Target, thioredoxin domain-containing protein 17 from Anoplura (possibly a single domain of it): MITHHKVDGYENFLKLLGIIDCKGTVILYFCGSPNPVGLSWNPKCNRSGPIVHSVLKKNERKNFHFVHVGVGTYNEWNDPFCPFKTHKDIQLKHLPTIIYWRKPTRLCGTECCDQEKVNQMIENLP

Starting design, a 64-residue minibinder: MTLKEYLKEEGYSEKQQESAYSYLSALIKAGKEDKAYQLLEDSSPENREVMAKMIKLLIEELKQ

Predicted structure:
Amino acid sequence: MITHHKVDGYENFLKLLGIIDCKGTVILYFCGSPNPVGLSWNPKCNRSGPIVHSVLKKNERKNFHFVHVGVGTYNEWNDPFCPFKTHKDIQLKHLPTIIYWRKPTRLCGTECCDQEKVNQMIENLP
Amino acid sequence: MTLKEYLKEEGYSEKQQESAYSYLSALIKAGKEDKAYQLLEDSSPENREVMAKMIKLLIEELKQ
Repeated sequence: MITHHKVDGYENFLKLLGIIDCKGTVILYFCGSPNPVGLSWNPKCNRSGPIVHSVLKKNERKNFHFVHVGVGTYNEWNDPFCPFKTHKDIQLKHLPTIIYWRKPTRLCGTECCDQEKVNQMIENLP
Repeated sequence: MTLKEYLKEEGYSEKQQESAYSYLSALIKAGKEDKAYQLLEDSSPENREVMAKMIKLLIEELKQ
């Protein structure tokens, strides 16, 4: 069973990650935070969302934590000291980004809109 | 073209389509088009184009 989490902001992300890191496999999905319309300010995030969720639904019997992380507004993301860009193990360069936490595997930008690449990452989870 | 048709062509889910329609139509029907356009201020250039088209299409749709 997939355990879904949704957090917004760096502090909330660190708090959640500290709780779940020891509890099994963690997949992190970073997006520009939603606006009041319910869409991200980053259109690639809006396109990747349905694709990622379709892959998760096909793999709902697997056991892992899936964390949807809002990194902040467009202006917060463009700050060169955005904490998601400077975190030693995350170092985001693109949005959206999917990270297999504690493994070298990640998908960046338009790769997160490629259903085959997202499938391969999730289907290969233990 | 309707707002939802445009979003469907752009690859947005039905949930995203409904959320955008519900929020924006409420603003436009209340005469608050300026509030709708304020959403562009904290958006990427690419997303500003998408959101501007969304608002324009919905205004035209609601006239009919």

The site on the target comprised the loop residues Pro36, Val37, Gly38, Leu39, Trp41, Asn42 and Thr73, and the helical residues Pro43, Lys44, Asn46, Arg47, Pro50, Tyr74 and Asn75. All structures and binding effects described here were computed, and none was measured. Each trial made one edit to the working design, meaning the best-ranked binder up to that point, and was compared with it.

Trial 1 made the edit Leu39Ala in the binder's third helix. The starting design could not be placed reliably on the target, so the leucine had no known contacts. The variant ranked worse, and the leucine stayed. Its placement was also uncertain, leaving no contacts to explain the result.

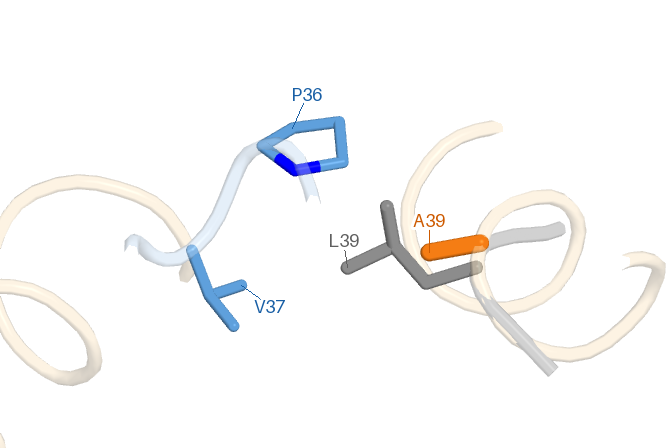
Leu39Ala near target Pro36 and Val37, with the old side chain in gray, the new one in orange and target residues in blue. Only one of the repeated predictions is pictured each time, with dashes for its possible hydrogen bonds; only those that persist from model to model count as bonds in the text.

Trial 2 introduced Leu3Ala in the first helix, again with no dependable contacts for the old residue. Predicted affinity rose, and this became the working design. The binder now had a defined position on the target, yet Ala3 made no consistent contact with it. The benefit was presumably indirect, perhaps through the way the first helix settled against the rest of the binder.

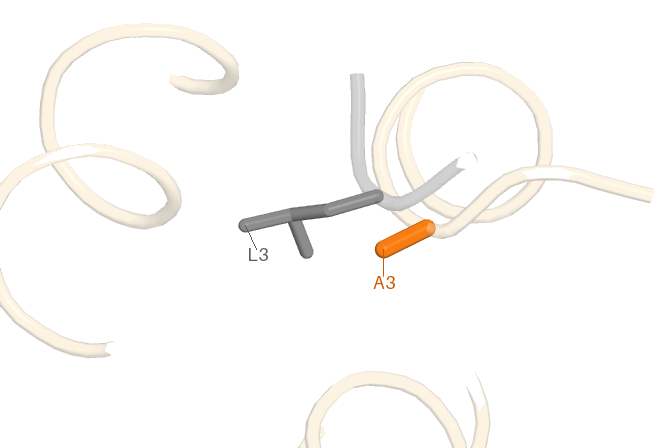
Leu3Ala, with no target residue near enough to be drawn.

In trial 3, Ser13Leu replaced a loop serine that rested against target Pro50. Computed binding went down sharply, and the edit was dropped. The model could no longer settle on a binding position. Although leucine can pack well against proline, this loop may have needed a small or polar residue to keep its shape.

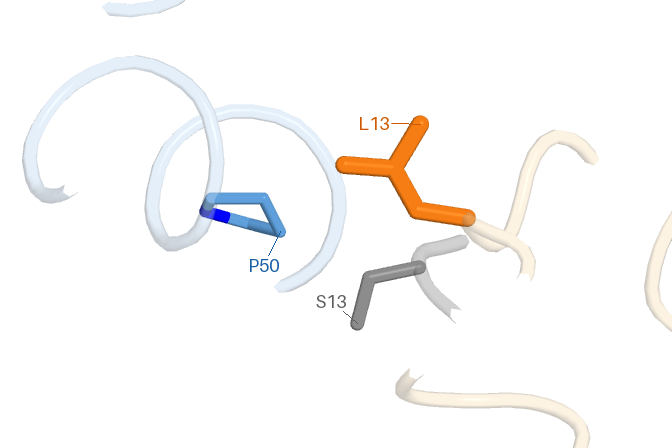
Ser13Leu beside target Pro50.

Trial 4 tested Tyr23Phe in the second helix, where the tyrosine lay against target Pro36 and Val37. This variant ranked far worse, and its docking was unreliable. Only the hydroxyl had been removed, which suggested that the ring's polar tip mattered. It had made no identified hydrogen bond to the target, however, so the contacts did not account for the loss.

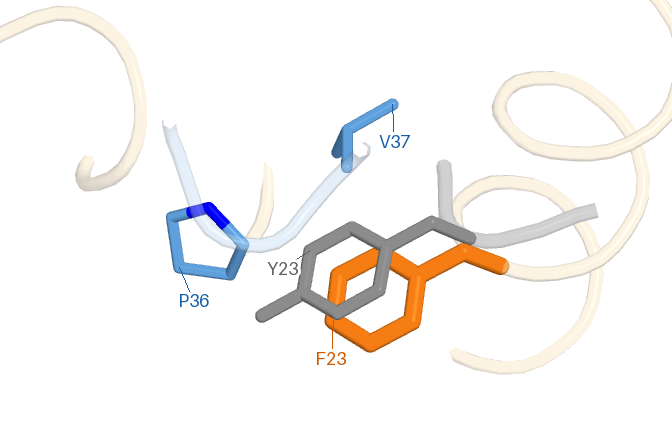
Tyr23Phe with target Pro36 and Val37.

Trial 5 made the loop edit Ser44Asn. The serine hydrogen-bonded to the backbone of target Trp41 and packed against Trp41 and Tyr74. Predicted affinity fell steeply, so serine was retained. No clear binding arrangement emerged. Asparagine is larger and holds its polar groups differently, which the surrounding residues of this design may not have accommodated.

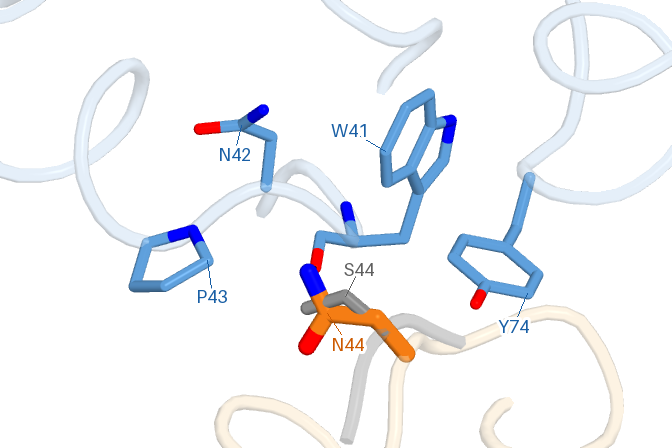
Ser44Asn among target Trp41, Asn42, Pro43 and Tyr74.

Trial 6 returned to the binder's Leu39, which in the working design touched target Pro36, with Leu39Glu. The edit was expected to reduce affinity greatly, and the complex became uncertain. A carboxylate is a poor partner for a nonpolar proline ring. Since alanine had also fared worse here, the position probably called for a sizeable hydrophobic side chain.

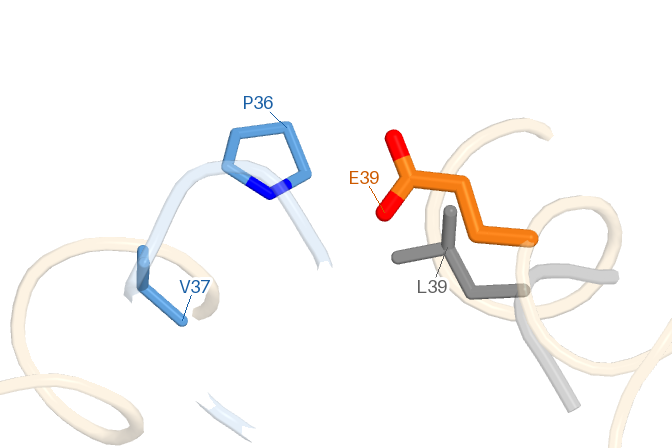
Leu39Glu near target Pro36 and Val37.

With Ser19Arg, trial 7 changed a second-helix serine that hydrogen-bonded to the backbone of target Val37. Computed binding was essentially unchanged, and the working design stood. Arg19 only grazed Val37, and the binder's Leu24 lost its contact with that residue too. The serine's hydrogen bond thus appeared dispensable, and the flexible arginine may simply have pointed toward solvent.

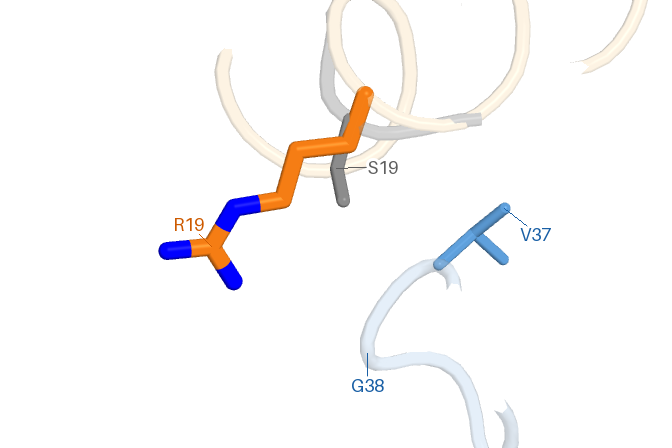
Ser19Arg next to target Val37 and Gly38.

Trial 8 replaced the same serine, with its bond to the target's Val37 backbone, through Ser19Ile. The design ranked far worse and could not be docked with confidence. As arginine had been tolerated, neither size alone nor the missing hydrogen bond was a good explanation. Isoleucine is nonpolar and branches close to the backbone, so it may have crowded the target loop where arginine could bend away.

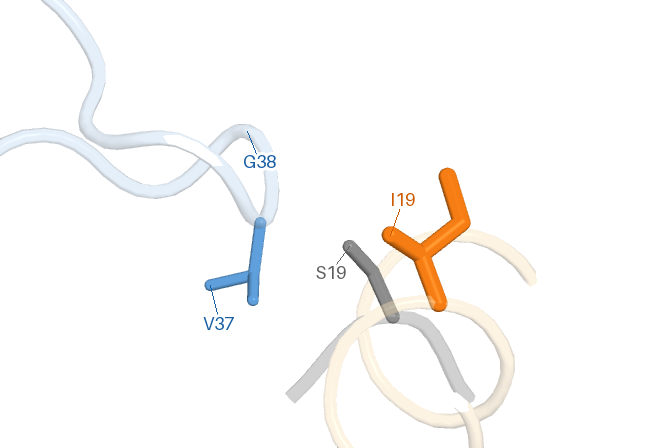
Ser19Ile next to target Val37 and Gly38.

Trial 9 introduced Glu46Leu in the fourth helix. The glutamate formed salt bridges with target Lys44 and Arg47 and lay against Pro43. Predicted affinity dropped by a large margin, and the edit was discarded. The binder's position was no longer well defined. Leucine could offer packing to the proline but nothing to the positive charges, which was the likely problem.

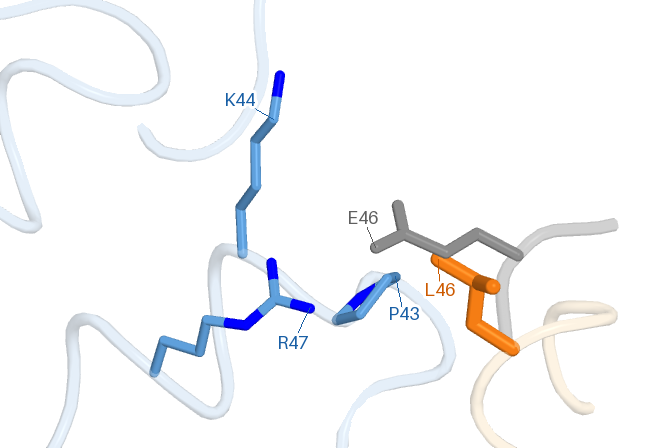
Glu46Leu facing target Pro43, Lys44 and Arg47.

In trial 10, Ser44Ile replaced the serine that bonded to the target's Trp41 backbone and touched Trp41 and Tyr74. Computed binding went far down, with no trustworthy model of the complex. Despite the aromatic neighbors, a branched hydrocarbon may have fitted poorly in this loop, and it had no polar group for the nearby target backbone.

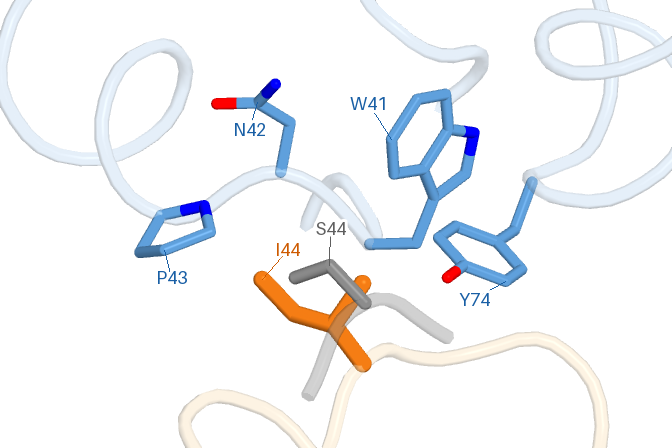
Ser44Ile among target Trp41, Asn42, Pro43 and Tyr74.

Trial 11 made the loop edit Asp42Gly. The aspartate hydrogen-bonded to target Thr73 and Asn75 and to the backbone of Tyr74 and Asn75, and it also packed against Asn75. The variant ranked much worse and had no settled placement. Glycine removed the side chain behind this network and probably loosened the binder's loop as well.

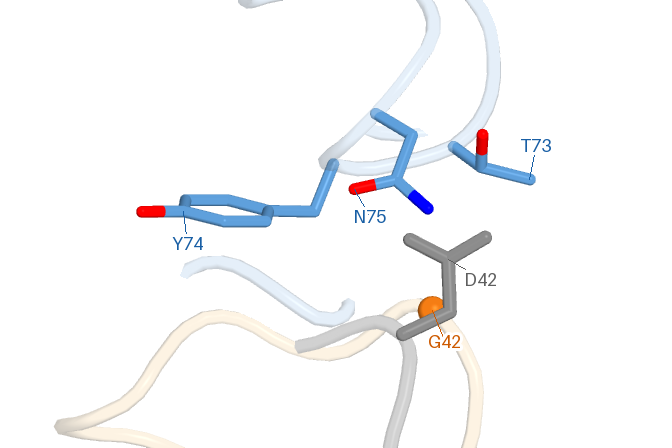
Asp42Gly by target Thr73, Tyr74 and Asn75.

Trial 12 tested Tyr23Met, at the tyrosine covering target Pro36 and Val37. The edit was expected to reduce affinity severely, and the docking was again ambiguous. Methionine is hydrophobic but has neither a ring nor a hydroxyl. Together with the phenylalanine result, this suggested that a nonpolar side chain alone could not stand in for tyrosine.

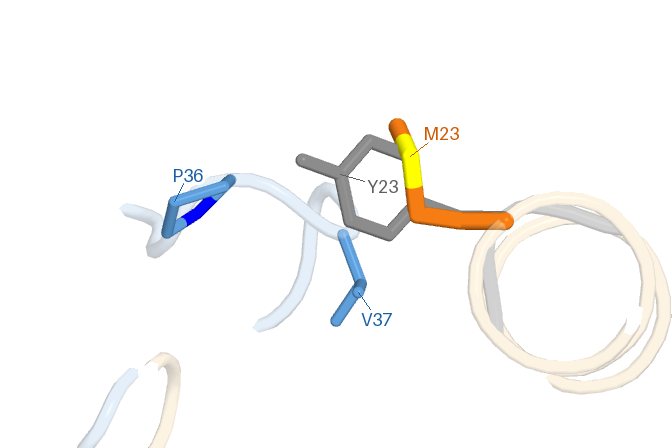
Tyr23Met with target Pro36 and Val37.

Trial 13 used Glu46Met to replace the glutamate that touched target Pro43 and paired with Lys44 and Arg47. Predicted affinity fell a long way, and no reliable complex was obtained. Methionine is unbranched and has a similar reach to glutamate, so the missing negative charge was the simplest explanation for both this result and the one with leucine.

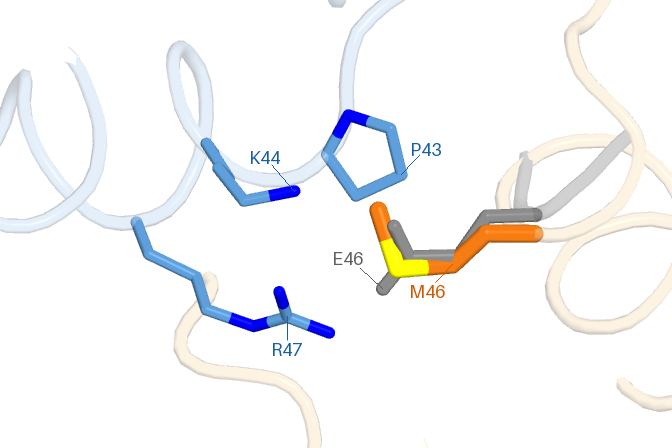
Glu46Met laid onto the earlier design's pose, with target Pro43, Lys44 and Arg47.

Trial 14 made the edit Asp42Glu, at the aspartate hydrogen-bonded to target Thr73, Tyr74 and Asn75. Computed binding went down heavily, and the binder lacked a clear position. The charge was preserved, but an extra methylene group probably carried the carboxylate past its partners. Hydrogen bonds to backbone are demanding in distance and angle, because the backbone can do little to adjust.

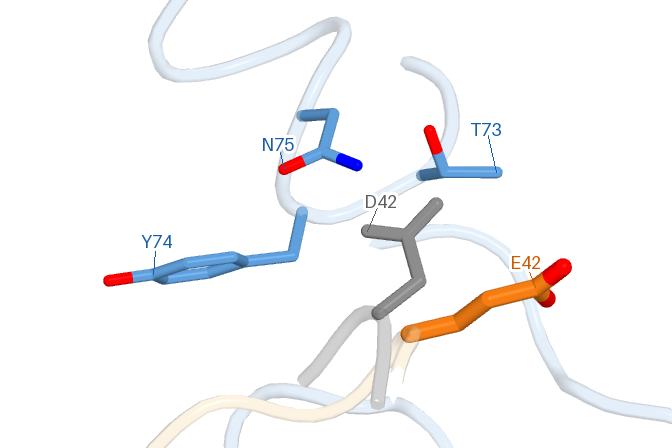
Asp42Glu by target Thr73, Tyr74 and Asn75.

In trial 15, Ser43Pro changed a loop serine that only brushed target Trp41 and Tyr74. This design ranked far worse, and its placement was in doubt. There had been little direct contact to lose. Proline restricts the backbone and lacks an amide hydrogen, so it may have distorted the loop carrying the binder's Asp42 and Ser44.

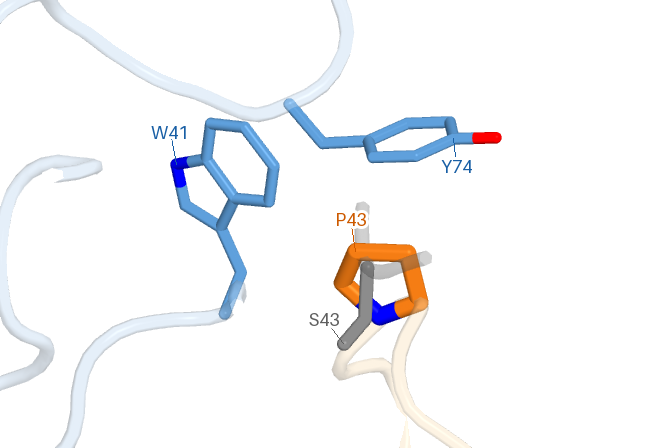
Ser43Pro near target Trp41 and Tyr74.

Trial 16 introduced Asn47Gly in the fourth helix, where the asparagine packed against target Trp41 and Pro43. Predicted affinity rose greatly, and the variant became the working design, now carrying Leu3Ala and Asn47Gly. Gly47 made only faint contact with those same residues. Glycine is usually costly in a helix, but the asparagine may have been an obstruction whose removal let the binder seat better.

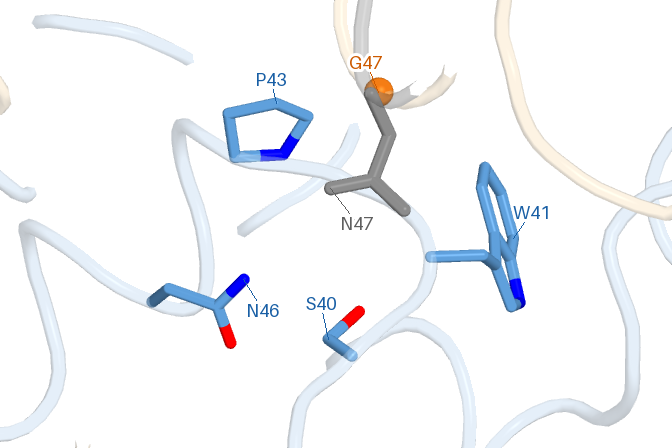
Asn47Gly with target Ser40, Trp41, Pro43 and Asn46.

Trial 17 repeated Ser44Asn on the new working design. The serine still bonded to the target's Trp41 backbone and lay against Trp41 and Tyr74. This time computed binding went up, and the edit was carried forward. Asn44 gave up the hydrogen bond but packed against target Trp41, Asn42 and Tyr74, while the binder's Tyr12 gained contact with target Pro43. Only Asn47Gly distinguished this variant from that of trial 5, so the glycine had plausibly made room for the larger residue.

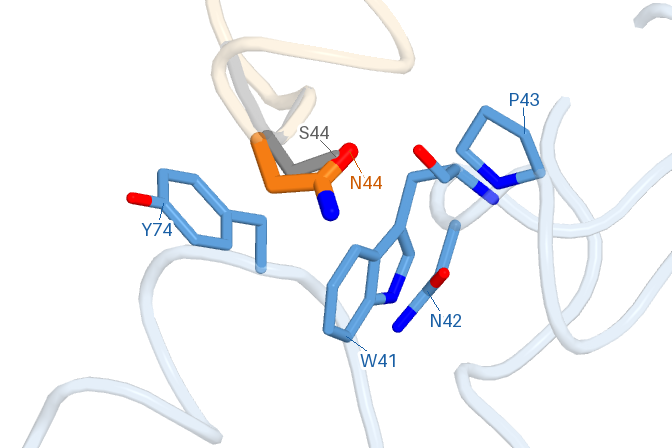
Ser44Asn among target Trp41, Asn42, Pro43 and Tyr74.

Trial 18 tested Glu10Leu in the first helix. The glutamate formed a salt bridge with target Arg47 and hydrogen-bonded to it through its own backbone. The variant ranked about level with the working design and was not adopted. Leu10 scarcely reached Arg47, and the binder's Tyr12 lost its contact with target Pro43. This salt bridge apparently added little, perhaps because the binder's Glu46 also paired with the arginine.

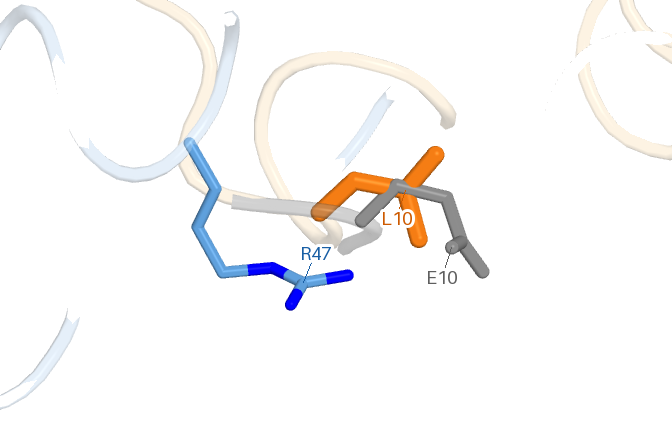
Glu10Leu beside target Arg47.

Trial 19 made the loop edit Tyr12Leu. The tyrosine packed against target Leu39, Pro43, Asn46 and Arg47 and hydrogen-bonded to Asn46. The edit was expected to reduce affinity substantially and was rejected. Leu12 touched only target Leu39 and Asn46. The binder's Glu10 lost its backbone hydrogen bond to target Arg47, and its Ser13 came away from target Pro50. Binder Gln16 shifted its hydrogen bond from the backbone of target Asn46 to the side chain, and binder Ala20 newly met target Leu39. The tyrosine's broad ring and hydroxyl had probably held this part of the interface in register.

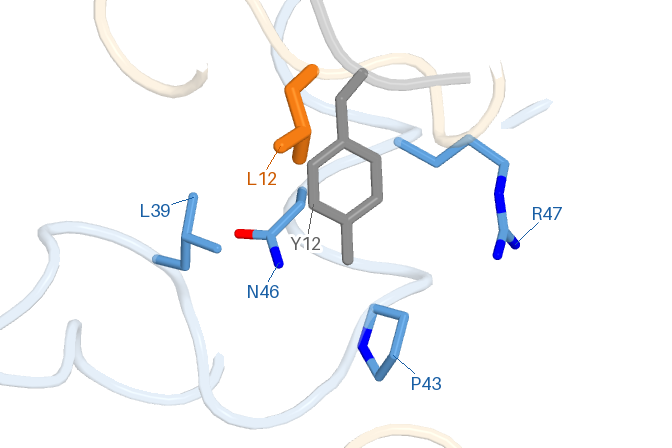
Tyr12Leu among target Leu39, Pro43, Asn46 and Arg47.

The best design overall came from trial 17 and combined Leu3Ala, Asn47Gly and Ser44Asn. It ranked far better than the start, and its interface was predicted with confidence.

Final design: MTAKEYLKEEGYSEKQQESAYSYLSALIKAGKEDKAYQLLEDSNPEGREVMAKMIKLLIEELKQ

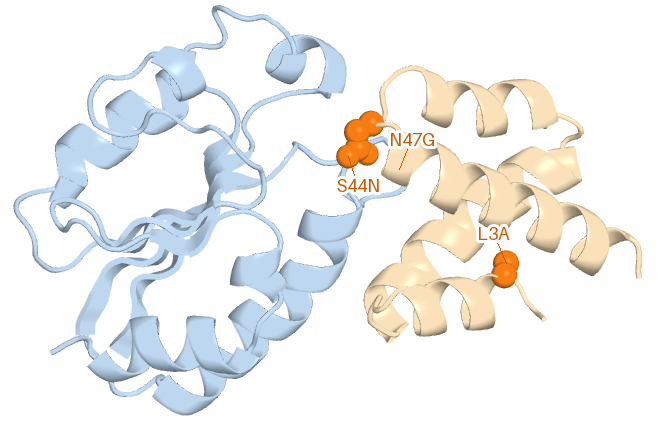
The whole final complex, with the target in pale blue, the binder in pale orange and side chains that differ from the start as orange spheres.

The predictions favored a binder with closely matched polar anchors: a short carboxylate at Asp42 for target Thr73, Tyr74 and Asn75, and a negative charge at Glu46 for target Lys44 and Arg47. They favored tyrosine at binder position 12, spanning target Leu39, Pro43, Asn46 and Arg47, and at position 23, which joined the binder's Leu39 in covering target Pro36. Binder Gln16, Leu24 and Val50 also made contacts but were never varied. Near target Trp41 and Pro43, the preference was for glycine at binder position 47 and, only with that glycine, asparagine at 44. Away from the interface, alanine was preferred to leucine at position 3.

Binder position 10 tolerated leucine and position 19 tolerated arginine, neither with a predicted gain. The models disfavored leucine at 13, isoleucine at 19 or 44, proline at 43 and alanine or glutamate at 39, along with every tested replacement of Tyr12, Tyr23, Asp42 and Glu46.